Researcher: The target is a putative transcriptional regulator from Lactobacillaceae.

Target sequence: MKNMSEVNEFRNEAYDQVVKIGKTLGNVSRLKILDNLVQSKKSVEELARAVGLSIGTTSKNLQLLKKVNLVKEEKEKNFVFYAIADQKVKQLLTLLIDISEENIPELKQLQKDLKKHNSNLISLSIPELRNKIKKEDIYIIDLRSKDEFDTGHLPGAHNIPFNKIDDEMNKLPRDREMVIYCRGRLCPYSDIVGNKLKMAGYNVQTFNNTVWEWQQAVEG

Starting minibinder: MNISKLKNKEDREFIIEVLAVDGLEVIAEERAKGRSAEQVARILYKYLRQELNEKEALALTIKLMSQ

Folding the sequences together gives this model.
């Protein structure tokens, strides 16, 4: 690169490549797909249900994500699954949500309204939960699917998927503080189910980070 | 064949593919709101014009609306 025109051409071309990642991230369905895949690998059918799209449209979105290596395809026996391609993609999603929470008032208001409608349950930070696990006899409930739980969960957590909580509620210990979690900061189920438990007389708090965020902070 | 043109063409084709997939979602969302085909096409065209010139946006609008 020997002159300013060649330097400008290189810079434009370089940023054009980086923009591919940005353009691919700039879609609600693809962000939902990525967040679901943080929890566990999934089939196209599972993702289509989670995102509320046809299998065909979901597959097209997955191909875009795969072309820029944000997801990878894994074959197991007769089934095809998708997974997050790299831990850096999980970190990128975490930073995107952090920046959005700090800078987008409408997102803050949506999260405040969710809390308000669900008894203003206290949400524990990672250090607070780590300290409670060490020092207190708490009962931890993972509201995710069994496959997500089996992929990784908080230490000592009991798996009670949110769609089964009503059936299991009366079997829960009443003499222990409860901490419930689901799929992270954009998932409403911790607050919704936590409110049900509080109305039933349980002492309950939420944990609204992902299992992956927990693992990065404490298992390192 | 010019290597620069080939790379730029492939990069442009990828961005058009992203816009096409996004456009199909726009169509589905606006149809679910009960909008007419003309309303949906107008919304889709405006969306595509953010990245595409008039000729390209019109051609892609027609292609996606026919699917």
């Amino acid at each position: 690169m020997k002159n300013m025109s060649e330097v400008n051409e290189f810079r434009n071309e370089a940023y054009d490549q980086v923009v591919k990642i940005g353009k691919t991230l700039g879609n609600v369905s693809r962000l939902k797909i990525l967040d679901n895949l943080v929890q566990s690998k999934k089939s196209v059918e599972e993702l289509a249900r989670a995102v509320g799209l046809s299998i065909g449209t979901t597959s097209k979105n997955l191909q875009l994500l795969k072309k820029v290596n944000l997801v990878k395809e894994e074959k197991e026996k007769n089934f095809v699954f998708y997974a997050i391609a790299d831990q850096k993609v999980k970190q990128l999603l975490t930073l995107l949500i952090d920046i959005s929470e700090e800078n987008i008032p409408e997102l803050k208001q949506l999260q405040k309204d969710l809390k308000k409608h669900n008894s203003n349950l206290i949400s524990l930070s990672i250090p607070e939960l780590r300290n409670k696990i060490k020092k207190e006899d708490i009962y931890i409930i993972d509201l995710r699917s069994k496959d997500e739980f089996d992929t990784g969960h908080l230490p000592g957590a009991h798996n009670i998927p949110f769609n089964k909580i009503d059936d299991e509620m009366n079997k829960l210990p009443r003499d222990r503080e409860m901490v419930i979690y689901c799929r992270g900061r954009l998932c409403p189920y911790s607050d919704i189910v936590g409110n049900k438990l509080k109305m039933a007389g349980y002492n309950v708090q939420t944990f609204n980070n992902t299992v992956w965020e927990w693992q990065q902070a404490v298992e390192g | 064949m010019n290597i620069s043109k080939l790379k730029n063409k492939e990069d442009r084709e990828f961005i058009i593919e992203v816009l096409a997939v996004d456009g199909l979602e726009v169509i589905a969302e606006e149809r679910a709101k009960g909008r007419s085909a003309e309303q949906v096409a107008r919304i889709l065209y405006k969306y595509l014009r953010q990245e595409l010139n008039e000729k390209e946006a019109l051609a892609l609008t027609i292609k996606l609306m026919s699917q």

Modeller: All structures and outcomes here are computed rather than measured, with each effect judged by comparing predicted interfaces.

Researcher: What does F14Y do in the binder's first helix?

Modeller: It ranks about level with the start, which remains the parent, the design each swap is made on. F14 rests against the target's K20, K67 and V68. Tyrosine keeps those contacts, adds packing on target L64, and hydrogen bonds to T24 and the L64 backbone, yet these additions bring no clear gain.

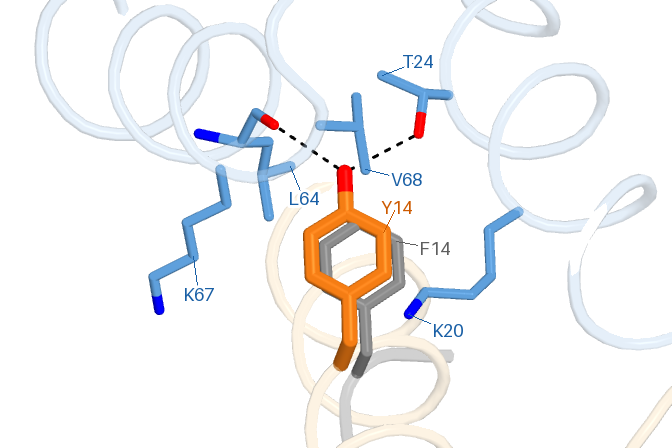
F14Y beside target K20, T24, L64, K67 and V68, with the old side chain gray, the new one orange and target residues blue. Here and below, any dashes link polar atoms that lie close in one sampled model; the text goes by what most predictions agree on, which may be fewer bonds.

Researcher: What about E25K, farther along that helix?

Modeller: That is expected to hurt, so E25 stays. The glutamate hydrogen bonds to the target's N27, S29 and N61 and lies against T57. Lysine has no reliable modelled placement, but it reverses the charge and cannot accept hydrogen bonds, which probably suits this polar patch poorly.

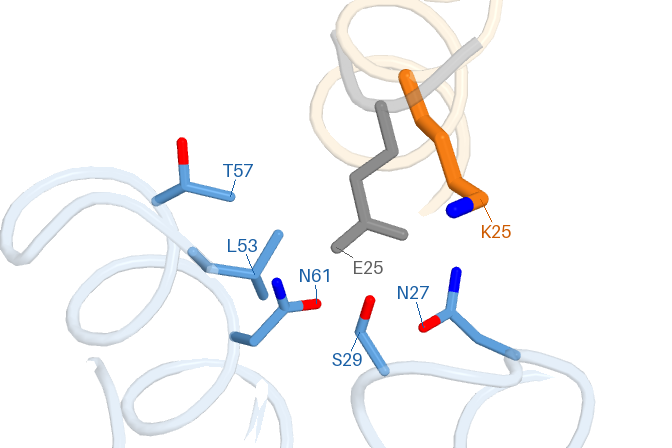
E25K with target N27, S29, L53, T57 and N61.

Researcher: How does I15L fare, also in the first helix?

Modeller: It ranks better and becomes the parent. Isoleucine touches target K23, while leucine reaches both K20 and K23. Elsewhere, binder L6 gains contact with target D16. Moving the branch away from the backbone may fit the side chain better against the lysines' hydrocarbon stems.

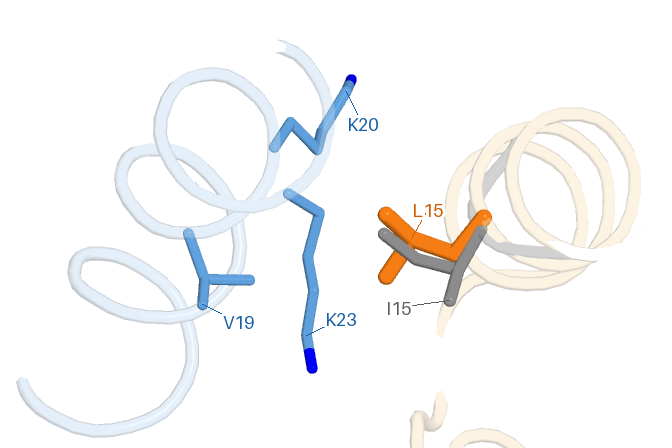
I15L with target V19, K20 and K23.

Researcher: With L15 in place, what happens with E25H?

Modeller: It is a predicted loss and is dropped. The histidine cannot be placed with confidence. Although it can form hydrogen bonds, its mostly neutral ring is probably a poor substitute for the carboxylate that engages target N27, S29 and N61 together.

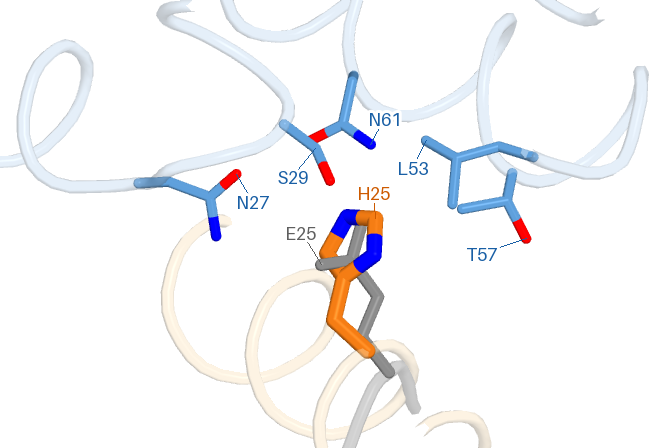
E25H with target N27, S29, L53, T57 and N61.

Researcher: And shortening a first-helix acid with E17D?

Modeller: The ranking hardly moves, and the parent keeps E17. Glutamate lies against target L64 and forms a salt bridge with K67. Aspartate only grazes L64 and loses the bridge, which suggests that this particular pairing is dispensable.

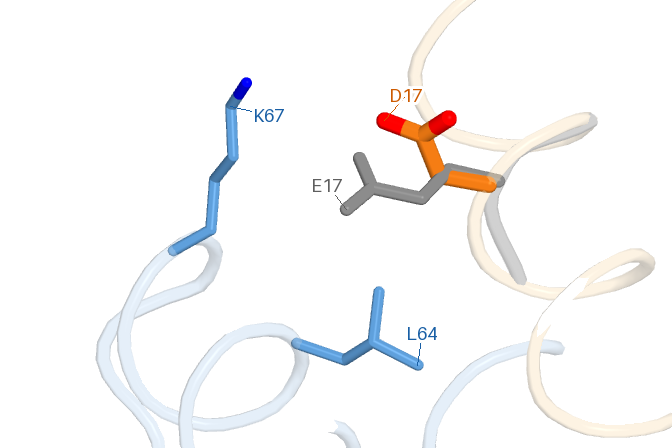
E17D with target L64 and K67.

Researcher: What does F14Y do on the parent carrying L15?

Modeller: Here it is computed to be favorable, and it is carried forward. Tyrosine again keeps the ring's packing, adds target L64, and hydrogen bonds to T24 and the L64 backbone. Its hydroxyl plausibly anchors the ring. These are the same contacts as in the first round, though, so they don't explain why the outcome differs alongside L15.

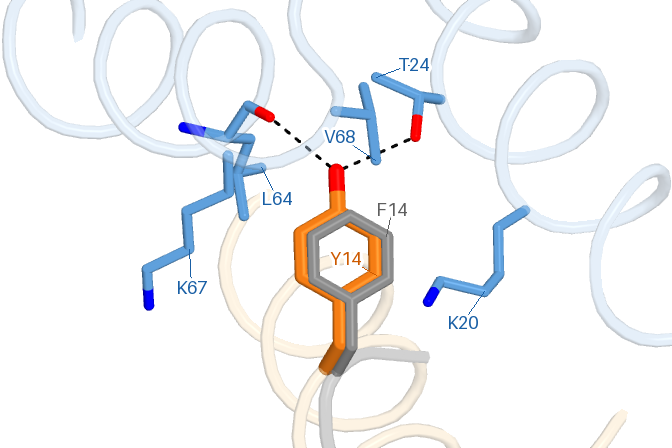
F14Y with target K20, T24, L64, K67 and V68.

Researcher: What comes of D22K, in the same helix?

Modeller: It ranks far worse, so D22 stays. Aspartate hydrogen bonds to target N27 and forms a salt bridge with R30. Lysine's position is uncertain, but a likely cause is the loss of that pairing, perhaps compounded by repulsion from the arginine.

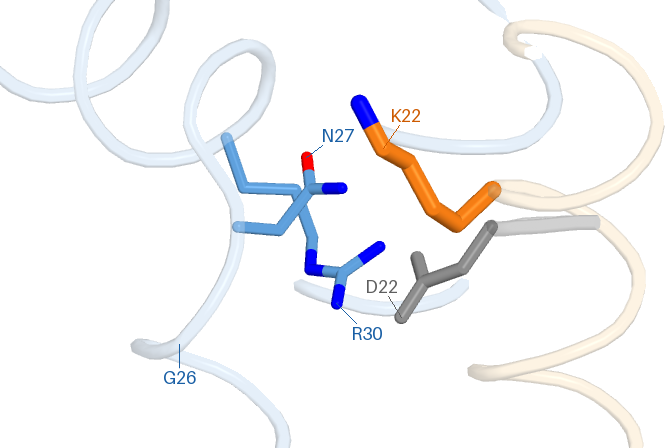
D22K with target G26, N27 and R30.

Researcher: And E56D, over in the third helix?

Modeller: The prediction is essentially unchanged, as is the parent. Neither acid makes a lasting contact with the target, so a shorter side chain presumably has little to alter.

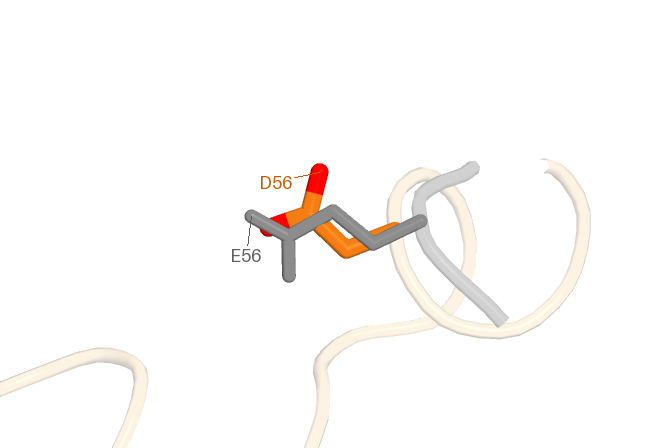
E56D, with no target residue near enough to be drawn.

Researcher: Back in the first helix, how does E17V do?

Modeller: It is computed to be unfavorable and is set aside. Like aspartate, valine loses the bridge to target K67 and only brushes L64. Target K20 also gains packing from binder D11 while losing it from Y14. Since aspartate is tolerated, the lost bridge alone is an unlikely cause. Keeping a negative charge near this lysine-rich surface may matter more.

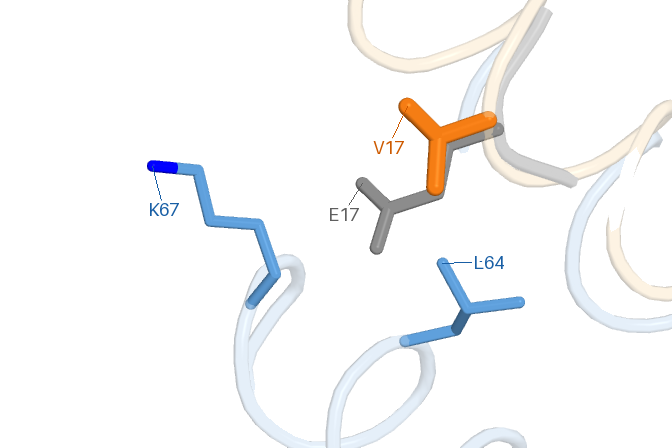
E17V with target L64 and K67.

Researcher: What about E25K now that the parent has Y14 and L15?

Modeller: It is predicted to diminish binding sharply, and E25 is retained. Again the lysine has no dependable placement. The swaps elsewhere apparently cannot make up for losing glutamate's hydrogen bonds to target N27, S29 and N61.

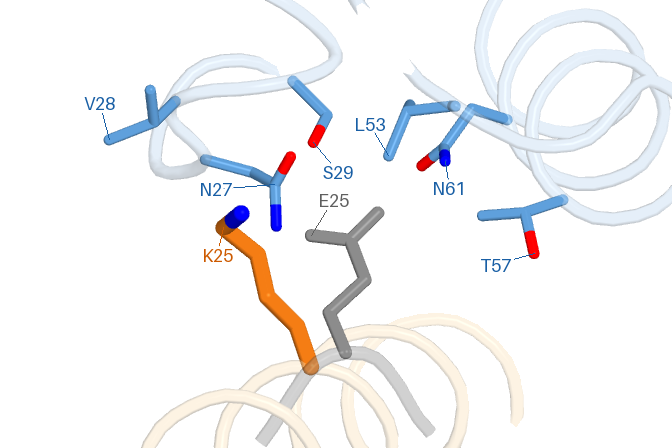
E25K with target N27, V28, S29, L53, T57 and N61.

Researcher: How does the round with D22L turn out?

Modeller: It gives a large predicted loss, leaving the parent as it is. Leucine's contacts are uncertain, but its side chain can neither hydrogen bond to target N27 nor pair with the charge of R30. With neutral and positive replacements both faring badly, the missing carboxylate is the likeliest shared cause.

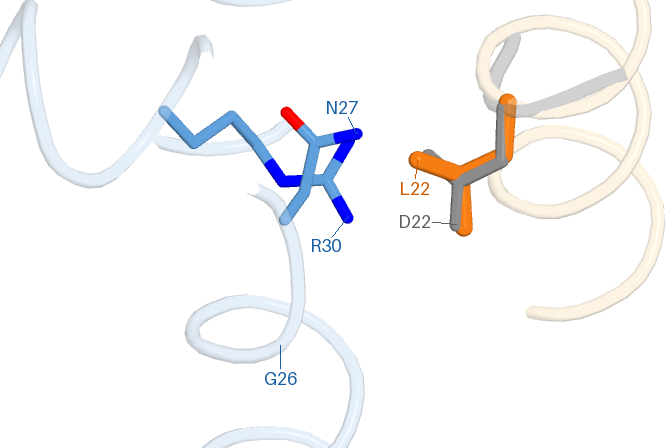
D22L laid onto the parent's pose, with target G26, N27 and R30.

Researcher: What does V18L do, midway along the first helix?

Modeller: It comes out about even, so V18 remains. Valine touches target L64, and leucine extends to K23, T24 and R30 as well. There seems to be room for the larger side chain, but the contacts don't explain why its wider reach brings no advantage.

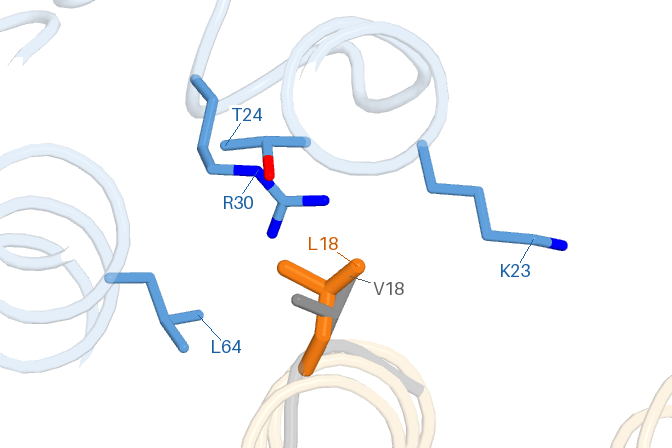
V18L with target K23, T24, R30 and L64.

Researcher: And D11V, near the start of that helix?

Modeller: That is expected to help greatly, and it becomes the parent. Aspartate hydrogen bonds to target Q17 and forms a salt bridge with K20. Valine instead nestles against target D16 and K20, while binder E10 takes over both polar interactions. Binder L6 loses its contact with D16. The gain may come from adding nonpolar packing and removing an acid near target D16, while a neighbour preserves the charge pairing.

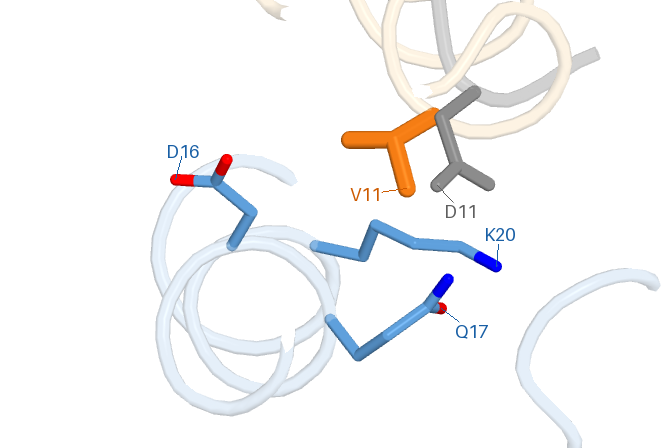
D11V with target D16, Q17 and K20.

Researcher: On that parent, what is the effect of Y14K?

Modeller: It ranks far worse and is not kept. Lysine retains only the packing against target K20, gives up tyrosine's hydrogen bonds, and brings a positive charge close to target K67. Binder E10 also loses its bond to target Q17. Lost packing and repulsion probably both contribute.

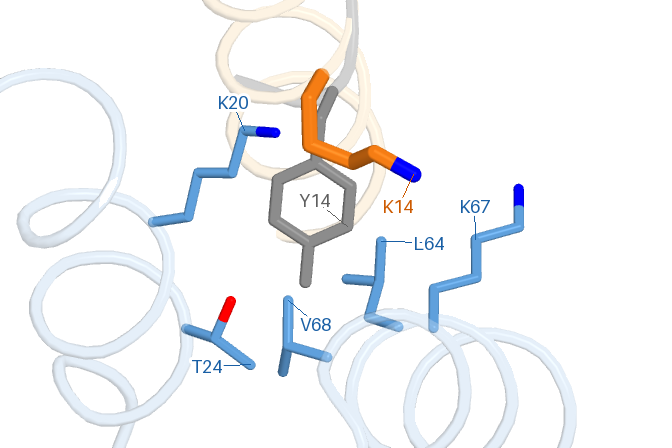
Y14K with target K20, T24, L64, K67 and V68.

Researcher: How about Y14H?

Modeller: This swap is expected to hurt, so Y14 stays. Histidine still touches target K20 and V68 and hydrogen bonds to T24, but it loses L64 and K67. The bond from binder E10 to target Q17 goes too. The smaller ring seems to do only part of tyrosine's job, consistent with a milder loss than lysine's.

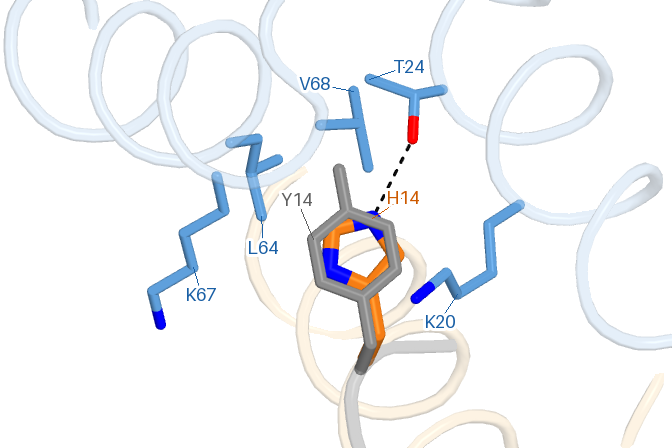
Y14H with target K20, T24, L64, K67 and V68.

Researcher: What does V11N do?

Modeller: It ranks worse, and the parent keeps V11. Asparagine still touches target K20 and hydrogen bonds to the backbone of D16, while binder M1 and L6 pick up target V19 and D16, respectively. However, valine's packing on D16 disappears, along with binder E10's links to target Q17 and K20. Both aspartate and asparagine trail valine, suggesting that nonpolar character matters here beyond simply being uncharged.

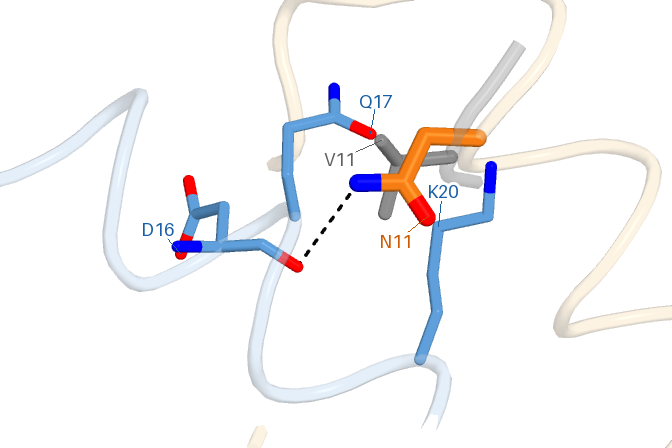
V11N with target D16, Q17 and K20.

Researcher: And L24F, farther along the first helix?

Modeller: It is computed to be roughly neutral, so L24 stays. Either side chain leans on target K60, and binder E17 gains some packing on target K67. The ring appears to offer little beyond what leucine supplies.

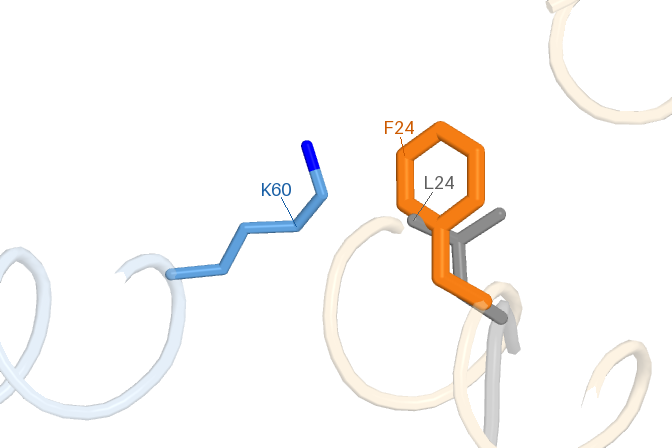
L24F with target K60.

Researcher: Which design ranks best overall?

Modeller: The one carrying D11V, F14Y and I15L, which ranks far better than the start and has a confidently predicted interface.

Its sequence: MNISKLKNKEVREYLIEVLAVDGLEVIAEERAKGRSAEQVARILYKYLRQELNEKEALALTIKLMSQ

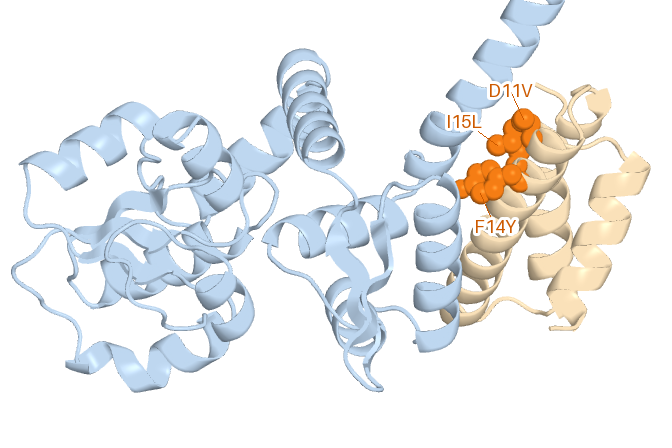
The whole final complex, with the target pale blue, the binder pale orange and the side chains changed by D11V, F14Y and I15L as orange spheres.

Researcher: What does this target want from a binder?

Modeller: The predictions favor a helix that combines nonpolar packing with well-placed acids. Binder D22 meets target N27 and R30, and binder E25 meets target N27, S29 and N61. At binder position 14, tyrosine does best in the L15 background, pairing a broad ring with hydrogen bonds to target T24 and the L64 backbone. Valine at 11 and leucine at 15 are favored around target K20, with binder E10 supplying the salt bridge.

Binder V18, V21 and L24 cover target L64 and K60, and the larger residues tried at 18 and 24 bring no clear benefit. Either acid serves at 17. Binder E51 pairs with target K23, though neither it nor V21 is varied.

The predictions argue against giving up the acids at binder positions 17, 22 and 25, putting lysine or histidine at 14, or placing aspartate or asparagine at 11.